# Shaping a minibinder for an Elizabethkingia PepSY-like protein

The target is a beta-lactamase-inhibitor-like PepSY-like domain-containing protein from Elizabethkingia, or possibly one domain of it.

Target sequence: MKKMFYLASLLIGGAAFAQITTNEINGIKVNMPLTELNAKFKQDIKPKVVENFTDEPENFTPVTINGTKYNLIFVKDFYSPEKILVYSVATTDPKSKGKNPIGIGSTLAELKKAYAKESTDTTGNTFTVYQKDKGERILIFKLKNNKVTRIFASVFAAG

Starting binder, 83 residues: MSVEIKIKEKKLSIKYTALVRKGDKSIKVQMILDKEFGIVLIGVFDSKGKLLARKVLDLANPEIQKDPLKFFKKVIKEAEKFL

Predicted starting complex, target first:
Amino acid sequence: MKKMFYLASLLIGGAAFAQITTNEINGIKVNMPLTELNAKFKQDIKPKVVENFTDEPENFTPVTINGTKYNLIFVKDFYSPEKILVYSVATTDPKSKGKNPIGIGSTLAELKKAYAKESTDTTGNTFTVYQKDKGERILIFKLKNNKVTRIFASVFAAG
Amino acid sequence: MSVEIKIKEKKLSIKYTALVRKGDKSIKVQMILDKEFGIVLIGVFDSKGKLLARKVLDLANPEIQKDPLKFFKKVIKEAEKFL
Repeated sequence: MKKMFYLASLLIGGAAFAQITTNEINGIKVNMPLTELNAKFKQDIKPKVVENFTDEPENFTPVTINGTKYNLIFVKDFYSPEKILVYSVATTDPKSKGKNPIGIGSTLAELKKAYAKESTDTTGNTFTVYQKDKGERILIFKLKNNKVTRIFASVFAAG
Repeated sequence: MSVEIKIKEKKLSIKYTALVRKGDKSIKVQMILDKEFGIVLIGVFDSKGKLLARKVLDLANPEIQKDPLKFFKKVIKEAEKFL
């Protein structure tokens, strides 16, 4: 009885470590300025393609941050086009799970439990978390054989 | 009512865009087939770019695979409720 209560408390505390949300993957935040991203992770990322709006996979820049591989898409800020912002963050790297309760290798049942209070949808092998209130951010999990193989966080704005 | 459809095909994605007009009102309907991640991103936007509706689908969806343009026209028809 006491051990099961501690496991439940630990799982709730594990939710406090969640850095895979509609806003971010492991501190790489959607709408984060490139200058802030480079400073935070001590990187010198220079995107190959920067456009005003894009959800297209052709525009991603592969990066390695703290030994973990990501694909990032960058855009110019609409109101301050000299600023470059993170538009999308994607990963297939199992190391991206880290201390998160959810990540690469999680099951659909685990996703549904972890995001039970969020606006979500399941179609085929795709599980989606939709940002509340502001409407434009999405977090997508792709599954194969009931295991997460890809994670994608992005803005969902007009191109 | 008028509908203008544009299709942009790239190596890893196909983007369907429709501008739908009724009188002074218009909406933009967008469907992106993302071959890299195996997903479909559908968005409906007002004339100011505000997101009115969104849906993420699996690219393996058989209706989309069989005839993506026909499916997109169904999306446009449903989106007309915002006009």

The target's site spans several strands, bearing Y130, I140, K142 and F152, and the loops around them. These include an acidic stretch from D55 to E58, a turn at K134 to E136, and a tail from F156 to G159.

All structures and binding effects here come from computation, not measurement. Each mutant is made from the baseline, the best design so far, and compared with it.

## The acidic loop and the binder's early strands

What happens if the binder takes K to I at position 10 and Q to E at position 30? Predicted affinity falls steeply, with no reliable bound structure. Binder K10, on strand 1, had formed a salt bridge with target E56, while Q30, on strand 3, only grazed the tail. Removing a positive charge and adding a negative one probably suits this acidic region poorly, though the two effects cannot be separated.

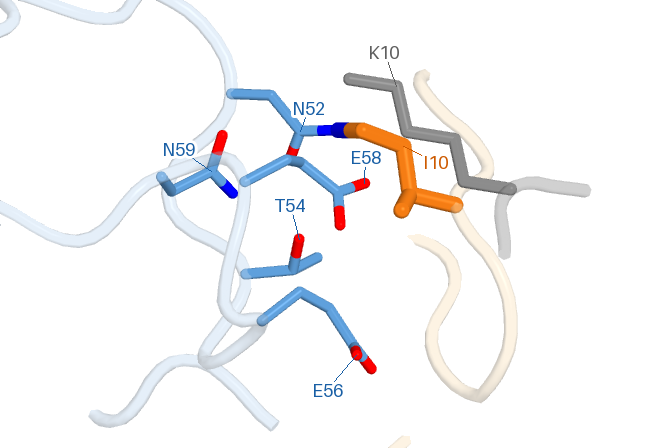
K to I at position 10 near target E56 and E58, with the old side chain gray, the new one orange and target residues blue. Dashes in these pictures mark polar contacts in a single prediction; the text counts only contacts that most of the models share.

How does S to V at position 13 fare, together with L to I at position 57? The modelled interface deteriorates. Binder S13, on strand 2, hydrogen-bonded to target E58. Valine has no hydroxyl and, in a shifted pose, lies against target T54 and D55, with its backbone bonded to E56. On strand 5, I57 keeps little of leucine's contact with target T123. Either change could be responsible, and neither is kept.

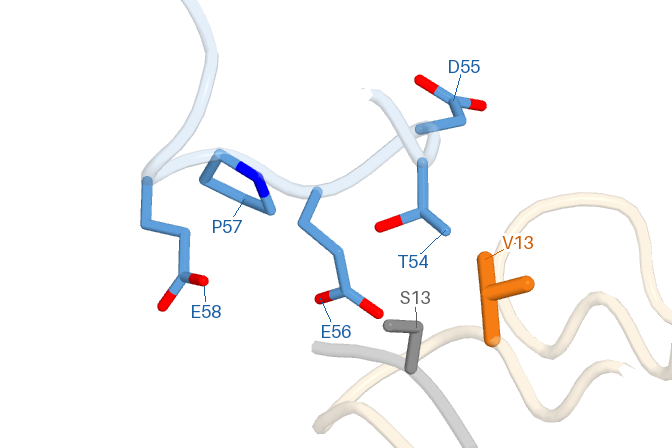
S to V at position 13, beside target T54 through E58.

What about Q to K at position 30 with L to E at position 69? The pair is computed to be favorable and becomes the baseline. Where glutamine hardly reached the target, K30 rests on target F156 and hydrogen-bonds to the backbone of A157. Lysine offers a long hydrocarbon stem and a charged tip, a plausible fit between an aromatic ring and an acidic loop. Binder position 69, on helix 2, makes no lasting contact either way, but its contribution cannot be excluded.

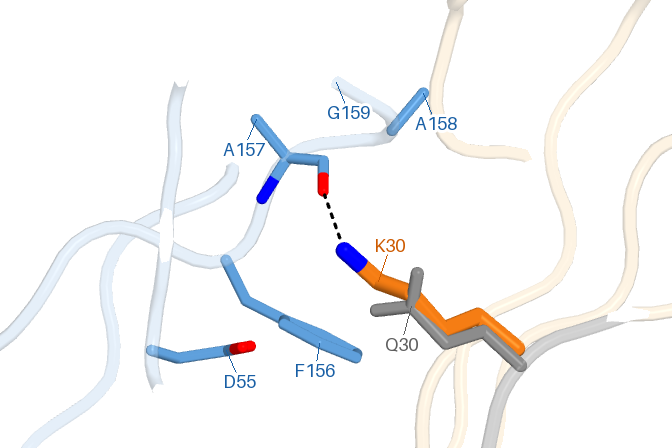
Q to K at position 30, with target D55 and F156 through G159.

## The turn, the tail and the binder's periphery

Does L to V at position 51, in a binder loop, make a difference? Predicted affinity rises, and V51 is carried forward. Leucine touched target E136, whereas valine touches both K134 and E136. Binder K28 also settles against target A158, although contacts with P57 and F60 are lost. A compact, branched side chain may nestle more easily against this turn.

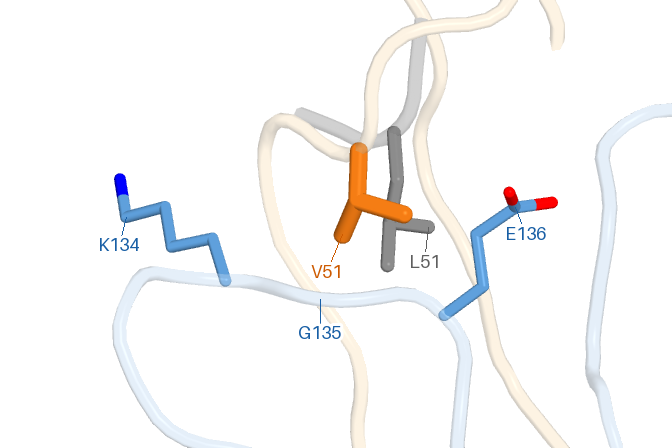
L to V at position 51, next to target K134, G135 and E136.

What does K to R at position 25 do? Predicted affinity holds about level, so the baseline stays. Neither side chain at this spot on binder strand 3 engages the target steadily, and the charge is preserved.

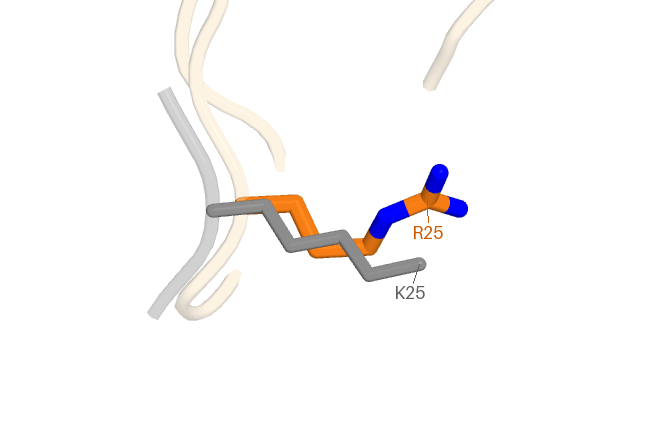
K to R at position 25, with no target residue close enough to draw.

Suppose the binder takes K to E at position 30 and R to K at position 54? This is predicted to impair binding severely, leaving no trustworthy pose. In the baseline, binder K30 also forms a salt bridge with target D55, which glutamate would be expected to repel. Binder R54, on strand 5, lay against target Y130 and K134 and hydrogen-bonded to the Q131 and G135 backbones. The charge reversal is the likelier cause, but it is not tested alone.

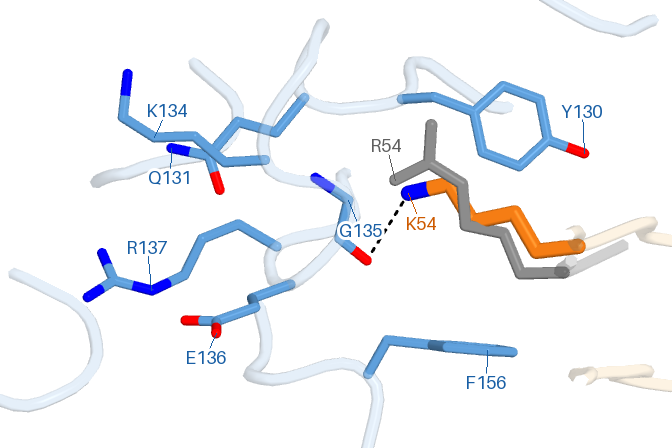
R to K at position 54, among target Y130, Q131, K134, G135 and F156.

Does I to V at position 14 matter? The modelled interface is essentially as good as before, and the change is not kept. This residue on binder strand 2 has no steady target contact in either form. Binder F37 picks up target F60, with no clear benefit.

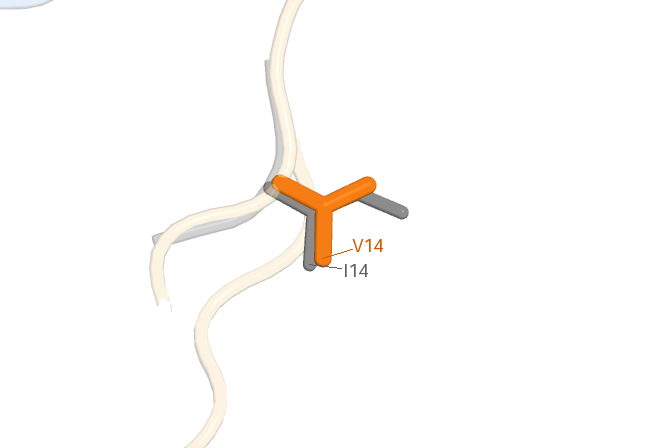
I to V at position 14, with no target residue near enough to show.

How do F to Y at position 45 and L to W at position 52 fare together? Predicted affinity decreases, and both are dropped. On binder strand 4, F45 covered target F156, A157 and A158. Tyrosine keeps only A158, adding a hydrogen bond to its backbone. On strand 5, W52 loses the backbone hydrogen bond that L52 made to target K134. The new bond apparently does not repay the losses, whichever change matters more.

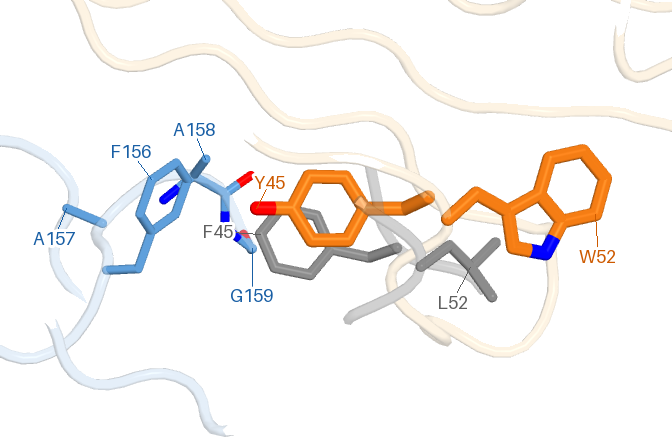
The mutant with F to Y at position 45 and L to W at position 52, near target F156 through G159.

And L to N at position 12, in the binder's first loop? The change is computed to be roughly neutral, so L12 remains. Leucine lay against target E58 and bonded to it through the backbone. Asparagine hydrogen-bonds to target E56 instead, while its binder neighbors lose their backbone bonds to E58. This looks like an even trade between polar contacts.

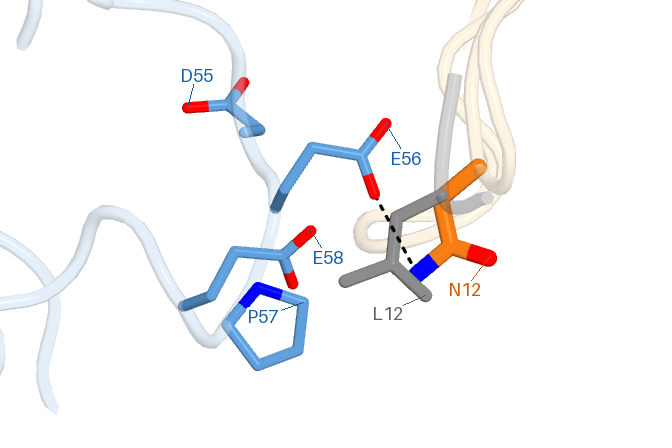
L to N at position 12, alongside target D55 through E58.

## The aromatic patch and its borders

What follows from R to L at position 54? The modelled interface improves, making this mutant the baseline. Arginine's hydrogen bonds to the target's Q131 and G135 backbones disappear. Leucine keeps the contact with target Y130 and adds E136 and F156. Filling the space between the aromatic rings with a nonpolar side chain seems to be worth more than those polar bonds.

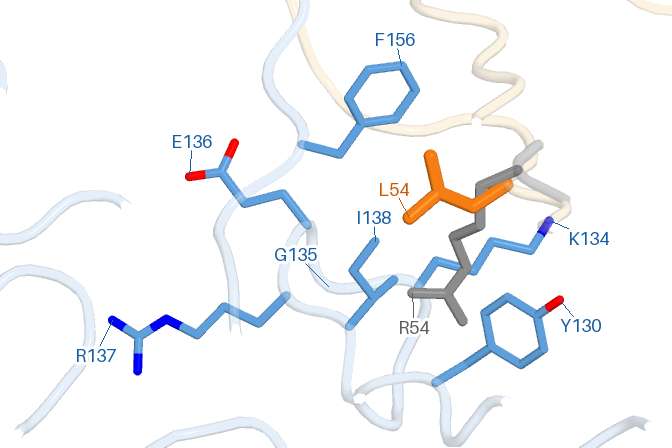
R to L at position 54, with target Y130, E136 and F156 around it.

Now what of V to Y at position 51 with K to N at position 55? Predicted affinity drops sharply, and no dependable complex emerges. Tyrosine may be too bulky for the place binder V51 occupies against target K134 and E136. Asparagine cannot reproduce the salt bridge from binder K55, on strand 5, to target D121. Either could explain the result.

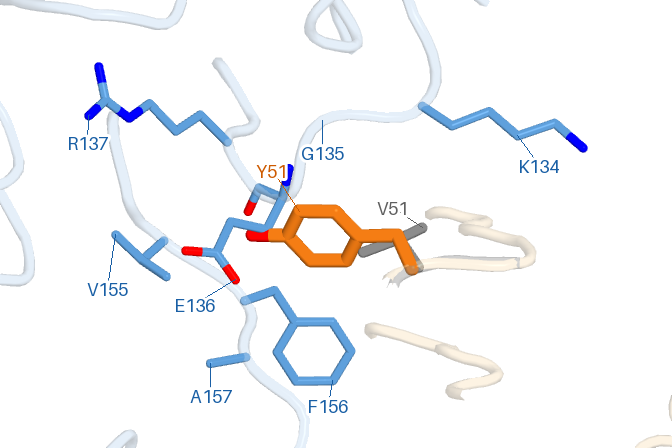
V to Y at position 51, laid onto the baseline pose near target K134, E136 and F156.

Where does K to E at position 10 lead, paired with F to Y at position 45? The combination is computed to be strongly unfavorable, with no credible binding pose. Binder K10 lay along target E56 and E58, so glutamate would bring like charges together. Y45 adds a hydroxyl where phenylalanine covered the target's nonpolar tail. Both positions have now featured in unfavorable pairs twice, but neither effect has been isolated.

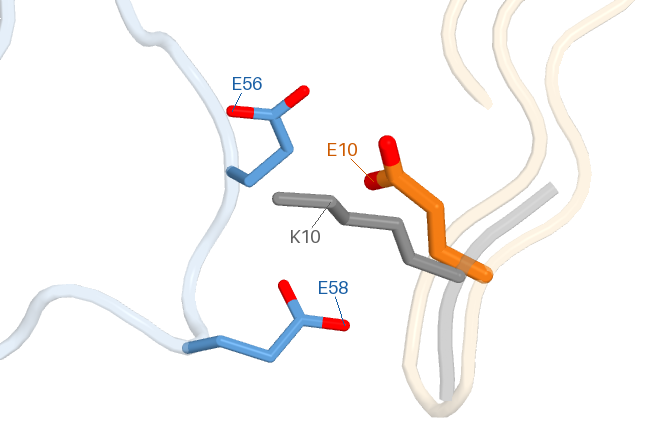
K to E at position 10, laid onto the baseline pose beside target E56 and E58.

How does V to I at position 51 compare? Predicted affinity hardly moves, and valine stays. Isoleucine keeps target E136 and trades K134 for G135. Binder L54 and V56 gain contact with target I138, while L52 loses its backbone bond to K134. Valine and isoleucine both branch next to the backbone, unlike leucine, so shape may matter here as well as size.

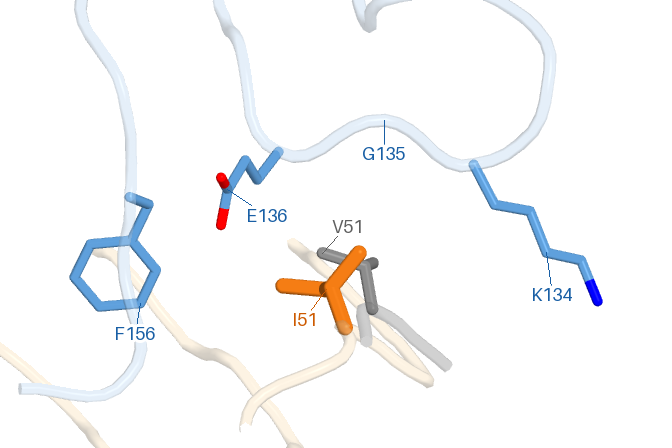
V to I at position 51, near target K134, G135, E136 and F156.

What is the effect of F to I at position 45? It is predicted to leave binding much the same, and the baseline keeps F45. Isoleucine still meets target F156 and A158, though it loses A157. Nonpolar coverage of the tail appears to be enough, even without an aromatic ring.

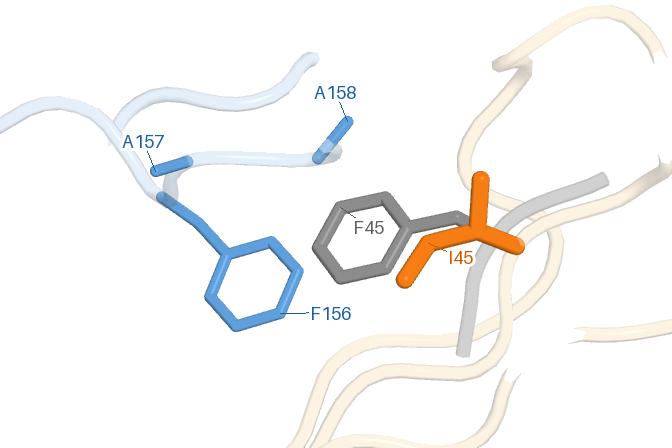
F to I at position 45, facing target F156, A157 and A158.

## Contacts around the rim of the site

What does K to L at position 30 bring? The modelled interface deteriorates drastically, and no pose can be trusted. Leucine could in principle still touch target F156, but it can form neither lysine's salt bridge with D55 nor its hydrogen bond to the A157 backbone. This single change suggests that the polar tip matters greatly. It fits the unfavorable pairs containing E30, and the way uncharged but polar Q30 still allowed a bound pose.

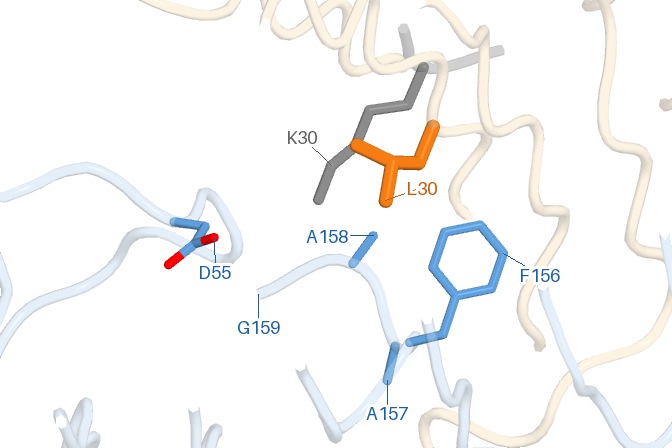
K to L at position 30, with target D55, F156 and A157 nearby.

What comes of K to E at position 28 with G to R at position 38? Predicted affinity falls a long way, with no convincing bound arrangement. Binder K28, on strand 3, touched target A158 and hydrogen-bonded to its backbone, a donor role glutamate cannot fill. Binder G38, on strand 4, bonded through its backbone to target K142, so arginine would add bulk and positive charge beside a lysine. Their separate effects are unknown.

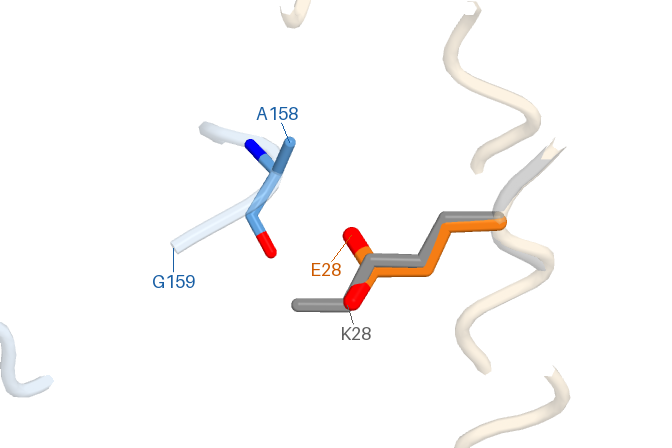
K to E at position 28, laid onto the baseline pose by target A158 and G159.

How does the binder respond to D to S at position 58? The change is predicted to impair binding greatly, and the complex is no longer reliably modelled. On strand 5, binder D58 formed a salt bridge with target K142 and hydrogen bonds with T126 and the backbones of N125 and T126. Serine is shorter and uncharged, and probably cannot sustain this network.

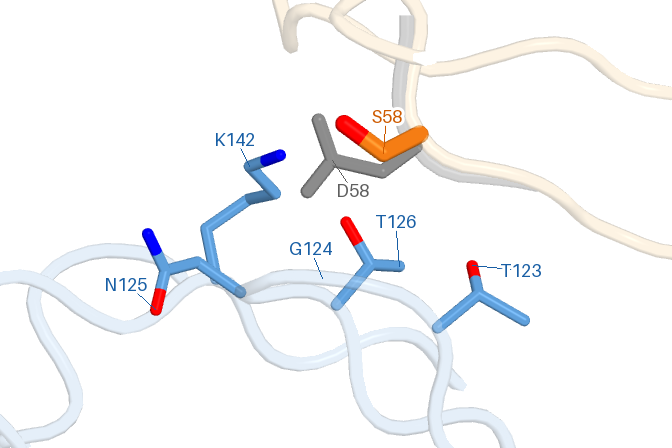
D to S at position 58, laid onto the baseline pose among target T123 through T126 and K142.

What about L to A at position 12? Predicted affinity is about unchanged, so the baseline stands. Alanine only brushes target E58, which leucine had both touched and bonded through its backbone. Since asparagine was also tolerated, this binder side chain seems to contribute little.

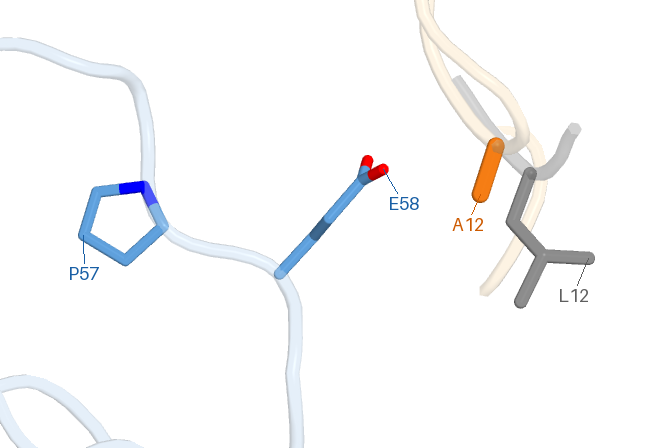
L to A at position 12, near target P57 and E58.

## The interface as a whole

The best design carries Q to K at position 30, L to V at position 51, R to L at position 54 and L to E at position 69. Its predicted affinity is far higher than the starting binder's, and its interface is modelled with confidence.

Final binder: MSVEIKIKEKKLSIKYTALVRKGDKSIKVKMILDKEFGIVLIGVFDSKGKVLALKVLDLANPEIQKDPEKFFKKVIKEAEKFL

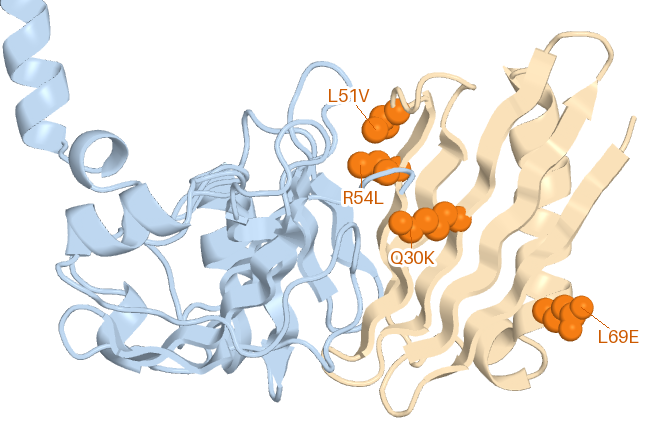
The final complex, with the target pale blue, the binder pale orange and side chains that differ from the start as orange spheres.

The predictions favor a nonpolar center held by specific polar contacts. The clearest needs are lysine at binder position 30, reaching target D55 and the A157 backbone, and aspartate at 58, engaging target K142 and the loop before T128. They also favor leucine over arginine at 54, between target Y130 and F156, valine or isoleucine at 51, and phenylalanine or isoleucine at 45. Binder F37 and I39 cover target F152 and its neighbors, though they were never varied. Positions 12, 14 and 25 tolerate the substitutions tried.

The predictions argue against leucine at 30 and serine at 58. On the weaker evidence of paired changes, they also discourage acidic residues at 10, 28 and 30, bulky ones at 38, 51 and 52, tyrosine at 45, and giving up S13, K55 or L57.